# Mutating an antibody Fv against a winged helix protein

The target is a winged helix DNA-binding domain-containing protein from Pseudonocardiaceae.

Target sequence: MTDDERRALRHAAEGAVLFHSGLWGVPTGFLWAGPDGGPAGRVPQWVTEALTVLERRGLVVFRVVLGTKDVAVRVTEAGLRALGRKNTA

Starting Fv: VH: EVQLVQSGAEVKKPGASVKVSCKASGYDFDDYSIHWVRQAPGQGLEWIGYIAPIDGYATYRRKFQGRVTMTADTSTSTVYMELSSLRSEDTAVYYCARIPDIERGVYAFAYWGQGTLVTVSS VL: DVQVTQSPSSLSASVGDRVTITCRSSQSIDDGNYNNGLSWYLHKPGKAPQLLIYEISNRASGVPDRFSGSGSGTDFTLTISSLQPEDFATYYCQQRYGVSYTFGQGTKVEIK

Folding the sequences together gives this model.
Amino acid sequence: MTDDERRALRHAAEGAVLFHSGLWGVPTGFLWAGPDGGPAGRVPQWVTEALTVLERRGLVVFRVVLGTKDVAVRVTEAGLRALGRKNTA
Amino acid sequence: EVQLVQSGAEVKKPGASVKVSCKASGYDFDDYSIHWVRQAPGQGLEWIGYIAPIDGYATYRRKFQGRVTMTADTSTSTVYMELSSLRSEDTAVYYCARIPDIERGVYAFAYWGQGTLVTVSS
Amino acid sequence: DVQVTQSPSSLSASVGDRVTITCRSSQSIDDGNYNNGLSWYLHKPGKAPQLLIYEISNRASGVPDRFSGSGSGTDFTLTISSLQPEDFATYYCQQRYGVSYTFGQGTKVEIK
């Protein structure tokens, strides 16, 4: 797990990341969660790339839901264990 | 052991700013966010927001947005919370706090600083 | 914003009494969108808050088994089965919803 992947996984573990499944005229992608639970802008590209890898590896999950509601990016039990390990790359 | 040690009490006038520090030890500083919670006299606990030291990402409760800034200094394992445009109702004890080990999936504050009294008076 | 209300705001009790404090939230923790939770803290003047219960019903390390938590959805309860002299304090419930943490207004437990 790269440093960027660990950072992105940390943000997801804090509940800070939403996934937007796409509405007419709004692209799909990852957003920051605001303090009221709604979106607070797009995550940086490095976060998007990291979360894509983490999802493929089963360390995060999110539902792709039709249309109108952003969903939380959730950390799996494997993801939580990965955050607790002290590995040097 | 995890420890959070805060800076000392502050007395400020309305309109000024205050910067409270929270020095962390006993764990990898970049692994956990630091949260701030305050308690005004005769009032309950109030969450302010958090900062993730790993990349400086922070978020704040709406009522503090625009007045609070949190920063982290990895070289000293220290988080700072700065509150500007102080009012008398900002008089409170300010705590920094951290969740338990995250691999357990626990989202509650197990570790607390000793508190910093900030008094805002004319 | 999530609103969290405790009941009662204060109570008087004697050592040995069973004490029950309730917590009600405007937002259900059973919303499948977030890792949500409900926790209870003890707070004494001049000290930092102490975590008692996390995720509704789990006791934190070192917390005596006279403390128990229960509930679901929007309604939660902290029970102290036999009040001890050290238990006179203010108690807070706290809901995590999304990135935000919201405390109840507190319940002061005083000696009768």
């Amino acid at each position: 797990m790269t440093d960027d992947e660990r950072r992105a996984l940390r943000h997801a573990a804090e509940g800070a990341v939403l996934f937007h499944s796409g509405l007419w005229g709004v692209p799909t992608g990852f957003l920051w969660a605001g303090p009221d639970g709604g979106p607070a802008g797009r995550v940086p590209q490095w976060v998007t790339e990291a979360l894509t890898v983490l999802e493929r590896r089963g360390l995060v999950v999110f539902r792709v839901v039709l249309g109108t509601k952003d969903v939380a990016v959730r950390v799996t039990e494997a993801g939580l264990r990965a955050l607790g390990r002290k590995n040097t790359a | 052991e995890v420890q959070l040690v805060q800076s000392g009490a502050e007395v400020k006038k309305p309109g000024a700013s205050v910067k409270v520090s929270c020095k962390a030890s006993g764990y990898d500083f970049d692994d956990y966010s630091i949260h701030w919670v305050r308690q005004a006299p005769g009032q309950g606990l109030e969450w302010i927001g958090y900062i993730a030291p790993i990349d400086g990402y922070a978020t704040y409760r709406r009522k503090f947005q625009g007045r609070v800034t949190m920063t982290a200094d990895t070289s000293t394992s220290t988080v700072y919370m700065e509150l500007s445009s102080l009012r008398s109702e900002d008089t409170a004890v300010y705590y920094c706090a951290r969740i338990p080990d995250i691999e357990r999936g626990v989202y509650a504050f197990a570790y607390w600083g000793q508190g910093t009294l900030v008094t805002v008076s004319s | 914003d999530v609103q969290v209300t405790q009941s009662p705001s204060s109570l008087s009790a004697s050592v040995g009494d069973r004490v029950t404090i309730t917590c009600r939230s405007s937002q259900s923790i059973d919303d499948g969108n977030y890792n949500n939770g409900l926790s209870w803290y003890l707070h004494k003047p001049g000290k930092a808050p102490q975590l008692l219960i996390y995720e509704i019903s789990n006791r934190a390390s070192g917390v005596p088994d006279r403390f128990s938590g229960s509930g679901s959805g929007t309604d939660f309860t902290l029970t102290i089965s036999s009040l001890q002299p050290e238990d006179f304090a203010t108690y807070y419930c706290q809901q995590r919803y999304g990135v935000s943490y919201t405390f109840g207004q507190g319940t002061k437990v005083e000696i009768k």

The heavy chain meets the target's N-terminal helix around R7, R10 and H11, along with W32, L83 and G84. The light chain covers target E14 to A16, P35, G37 and A72, often by hydrogen bonding to backbone.

Numbering is sequential along each chain. Binder residues are marked heavy or light, and all others belong to the target. Every structure and binding effect here is computed, and none is measured.

## Heavy G26Y, light D30S

Neither heavy G26 nor light D30 has a lasting target contact. Flag on this pair: possible affinity gain. The mutant becomes the working design.

The new residues also stay off the target. Light Y34 shifts from target L18 and G37 toward G15, but the contacts do not explain the gain.

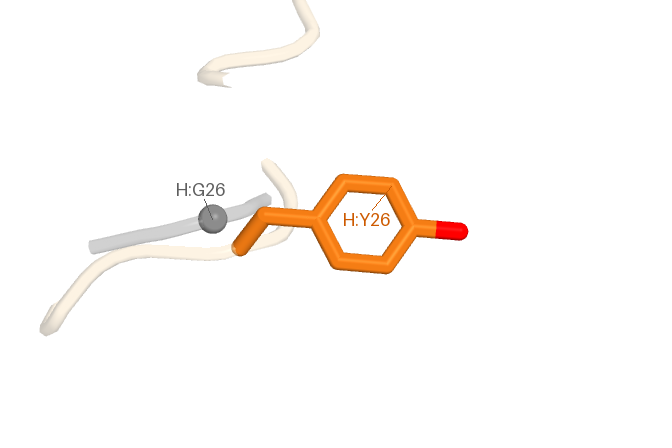
Heavy G26Y, with the old residue gray, the new one orange, and no target residue (blue in these close-ups) near enough to draw. Throughout, dashed lines are the polar contacts of just the one model drawn; the description keeps to bonds found in a majority of the models.

## Light N33D, light I56A

Light N33 grazes target A72 and R74, while light I56 has no steady partner. Once both changes are introduced, the predicted interaction persists about unaltered. The working design stays.

Light D33 rests against A72 to no evident benefit, and light A56 remains out of contact.

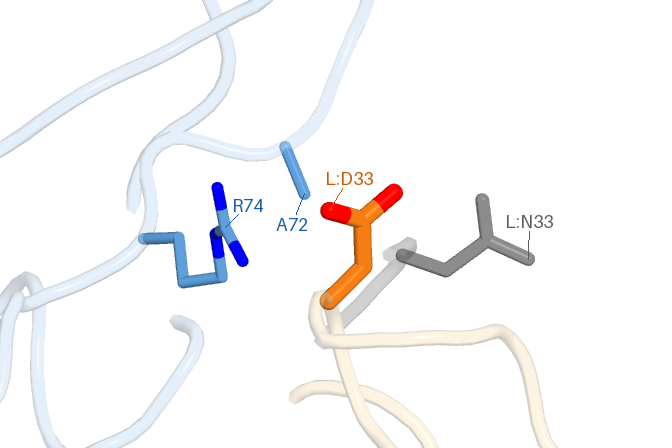
Light N33D beside target A72 and R74.

## Heavy E103I, heavy Y107V

In CDR-H3, heavy E103 lies against target G84, and heavy Y107 covers A13 and hydrogen bonds to its backbone. These changes are expected to lower affinity, and are dropped.

Heavy I103 adds contact with L83, but heavy V107 loses A13. The extra hydrophobic contact may not repay that loss, though neither change is isolated.

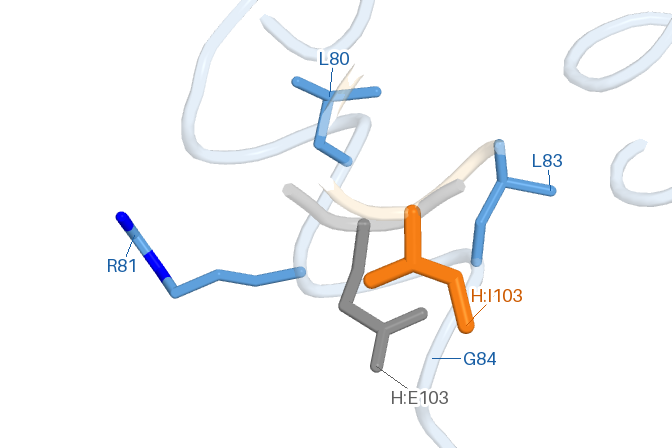
Heavy E103I with target L80, R81, L83 and G84.

## Heavy Y57F, light S30D

Heavy Y57 sits against target H11 and W32, and light S30 has no regular contact. The modelled complex binds less tightly than the working design.

Heavy F57 keeps both partners without the hydroxyl. Light D30 makes no contact, yet light Y34 returns to L18 and G37. This hints that the restored aspartate acts indirectly through CDR-L1.

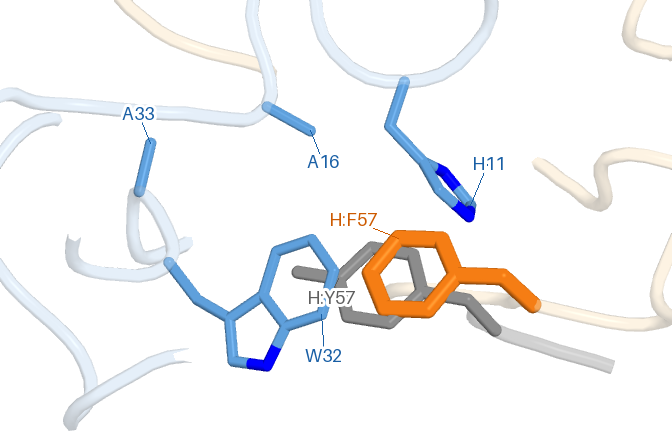
Heavy Y57F with target H11, A16, W32 and A33.

## Heavy E103V, light N33E, light V99H

Heavy E103 meets target G84, light N33 brushes A72 and R74, and light V99 covers G15, A16 and P35. Flag on this trio: possible large affinity loss.

Heavy V103 keeps G84, light E33 forms a salt bridge with R63, and light H99 bonds to the A33 and G34 backbone. These contacts leave the loss unexplained. Burying larger polar groups may cost more than their bonds return.

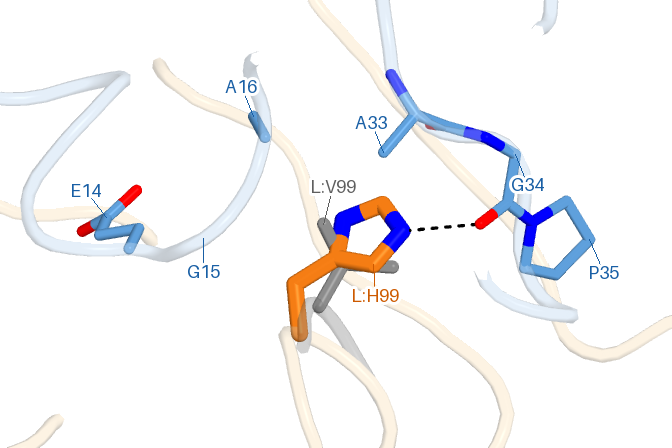
Light V99H among target E14 to A16 and A33 to P35.

## Heavy Y57F, heavy E103I, light R96K

Heavy Y57 contacts target H11 and W32, heavy E103 contacts G84, and light R96 bonds to the A13 and E14 backbone. With all three replaced, the computed interaction weakens.

Heavy F57 adds A16 and heavy I103 keeps G84, but light K96 holds only E14, and heavy I102 leaves L83. Lysine may be unable to bridge carbonyls as arginine's broad guanidinium does.

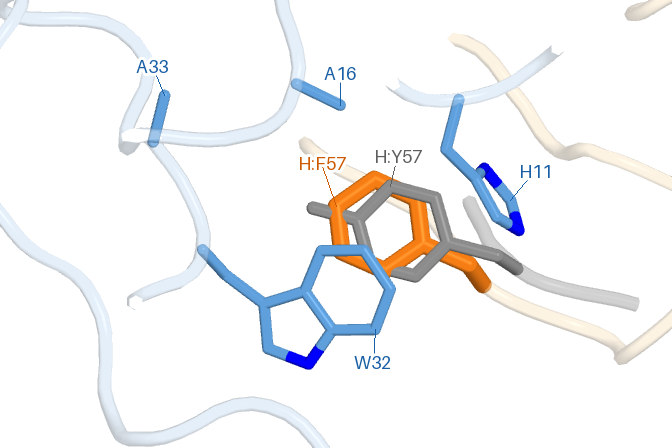
Heavy Y57F near target H11, A16, W32 and A33.

## Heavy Y107I, light G98N

Heavy Y107 bonds to the target's A13 backbone, while light G98 in CDR-L3 only skims E14 and G15. The pair is expected to raise affinity, and both changes enter the working design.

Heavy I107 hardly reaches A13. Light N98 lies against G37 and bonds to its backbone, and light N33 gains R63 and V71. The new amide is the likelier contributor, since a target glycine leaves its backbone accessible.

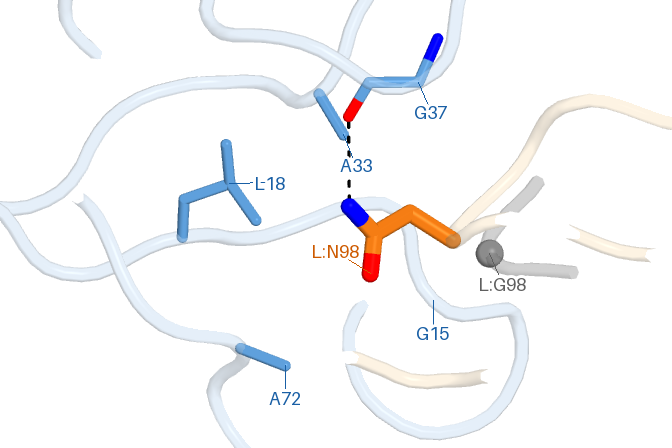
Light G98N with target G15, L18, A33, G37 and A72.

## Heavy D31A, heavy I102L, heavy I107Y

Heavy D31 makes a salt bridge with target R6 and a backbone hydrogen bond to R10. Heavy I102 contacts A13 and L83, and heavy I107 grazes A13. This mutant is predicted to bind about as tightly as the working design, which stays.

Heavy A31 keeps only the backbone bond, heavy L102 meets R10 and L83, and heavy Y107 recovers its A13 bond. Gains and losses may cancel.

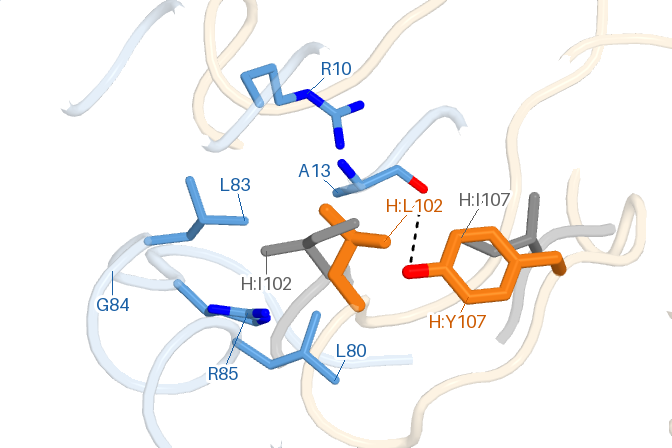
Heavy I102L and heavy I107Y with target R10, A13, L80 and L83.

## Heavy D31Y, heavy Y50M

Heavy D31 engages target R6 and R10, and heavy Y50 just reaches A16. Flag on these changes: possible large affinity loss.

Heavy Y31 merely brushes R10 and N87, and heavy M50 skims E14. Light N33 and light R96 also lose hydrogen bonds. Alanine was tolerated at heavy 31 in another combination, so tyrosine's bulk or the heavy 50 change seems likelier than lost charge alone.

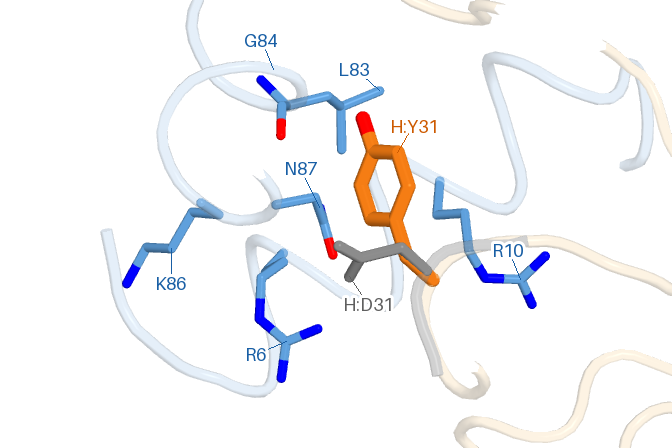
Heavy D31Y with target R6, R10, K86 and N87.

## Heavy I54L, heavy Y57F, light V99N

Heavy I54 touches target R7, and heavy Y57 touches H11 and W32. Light V99 contacts G15, A16 and A33, pairing backbones with G15. Once these changes are in, the predicted interaction strengthens, and all three are carried forward.

Those contacts persist. Light N99 adds a bond to the A33 backbone, and heavy R61 gains a salt bridge with D36. A compact amide plausibly satisfies backbone that valine can only cover.

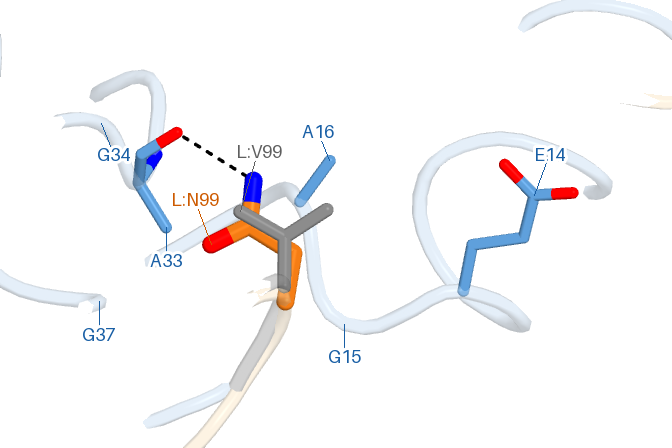
Light V99N with target G15, A16, A33 and G34.

## Heavy I102L, heavy I107Y

Heavy I102 rests on target A13 and L83, with heavy I107 at the edge of A13. The changes are expected to leave affinity roughly intact, and are not kept.

Heavy L102 trades A13 for R10 while retaining L83, and heavy Y107 covers A13. This patch appears to accept either hydrophobic arrangement.

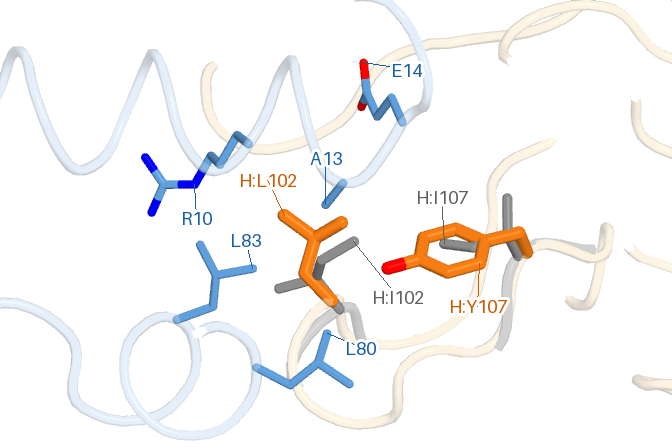
Heavy I102L and heavy I107Y near target R10, A13, E14 and L83.

## Heavy L54I, light N99V

Heavy L54 contacts target R7, and light N99 bonds to the G15 and A33 backbone. In the model, this double reversion binds less tightly than the working design.

Heavy I54 keeps R7, but light V99 lacks the A33 bond and heavy R61 loses D36. This suggests that the earlier gain did not come from heavy F57 alone, and the contacts point to the asparagine.

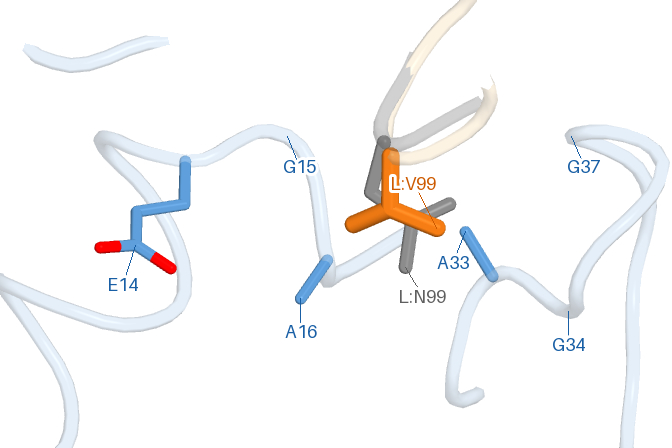
Light N99V with target G15, A16, A33 and G34.

## Heavy I99D, light R96K

Heavy I99 lightly touches target E14, and light R96 bonds to the A13 backbone. Flag on this mutant: possible affinity loss.

Heavy D99 puts a carboxylate against E14, where repulsion is likely. Light K96 bonds to the E14 backbone instead, and heavy I102 again leaves L83, as in the previous lysine mutant. Either change could be responsible.

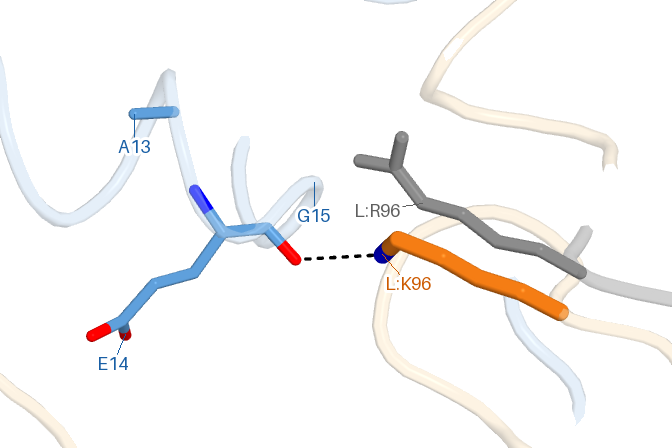
Light R96K beside target A13, E14 and G15.

## Heavy A52L, light D31E, light N99V

Heavy A52 grazes target H11, light D31 has no stable partner, and light N99 bonds to G15 and A33. With these substitutions, the modelled interaction weakens sharply.

Heavy L52 presses against R10 and H11, light E31 stays free, and light V99 again forfeits the A33 bond. The loss exceeds that of the earlier valine reversion, so leucine may be crowding the helix.

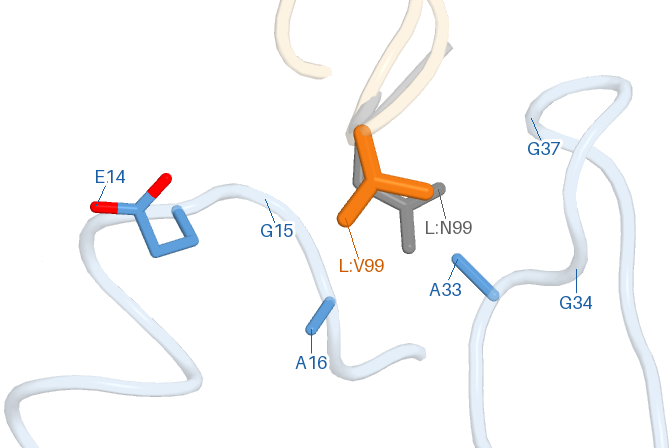
Light N99V near target E14 to A16, A33, G34 and G37.

## Heavy D31E, heavy I102D, heavy G105I

Heavy D31 now forms its salt bridge with target R10, heavy I102 covers A13 and L83, and heavy G105 skims L80. These changes are expected to lower affinity greatly.

Heavy E31 keeps the salt bridge, but heavy D102 and heavy I105 hold no steady contact and the Fv shifts on the target. A carboxylate probably suits the nonpolar patch poorly, and replacing glycine may strain CDR-H3.

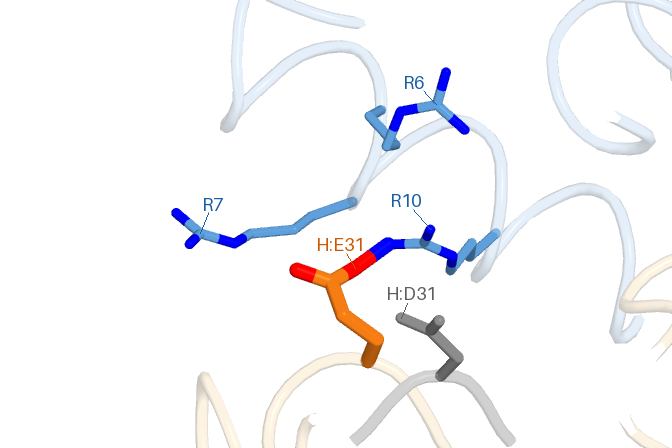
Heavy D31E with target R6, R7 and R10.

## The resulting design

The best design carries heavy G26Y, I54L, Y57F and Y107I, plus light D30S, G98N and V99N. It is predicted to bind far better than the start, with a confidently modelled interface.

Final Fv: VH: EVQLVQSGAEVKKPGASVKVSCKASYYDFDDYSIHWVRQAPGQGLEWIGYIAPLDGFATYRRKFQGRVTMTADTSTSTVYMELSSLRSEDTAVYYCARIPDIERGVIAFAYWGQGTLVTVSS VL: DVQVTQSPSSLSASVGDRVTITCRSSQSISDGNYNNGLSWYLHKPGKAPQLLIYEISNRASGVPDRFSGSGSGTDFTLTISSLQPEDFATYYCQQRYNNSYTFGQGTKVEIK

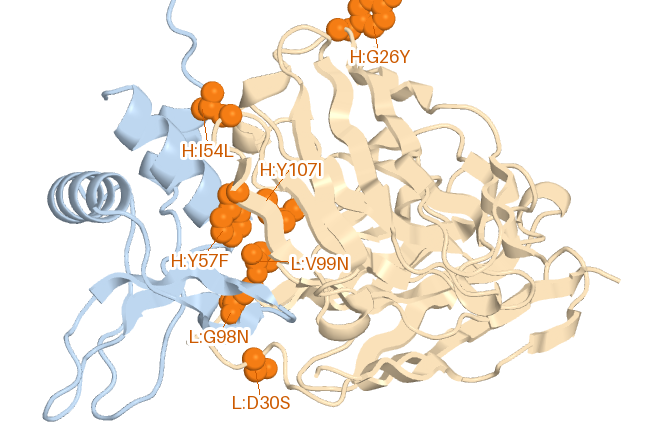
The final complex, with the target pale blue, the binder pale orange and the changed side chains as orange spheres.

## What this target wants

The predictions favor hydrogen bonds from CDR-L3 to exposed target backbone: arginine at light 96 for A13, and compact amides at light 98 and 99 for G37 and A33. Light N33 extends this network to R63 and A72.

On the heavy chain, they favor an aliphatic residue at 54 against target R7, an aromatic ring at 57 against H11 and W32, and isoleucine or leucine at 102 against L83. Heavy 107 appears to accept isoleucine or tyrosine. Heavy D31 pairs with target R10, while heavy R61 and heavy R62 pair with D36.

The predictions disfavor acids at heavy 99 and 102, bulk at heavy 31 and 52, branched hydrophobes at heavy 103, aspartate at light 30, lysine at light 96 and histidine at light 99. Each warning is inferred from combined changes. Added contacts alone are a poor guide, since several mutants gain them while losing predicted affinity.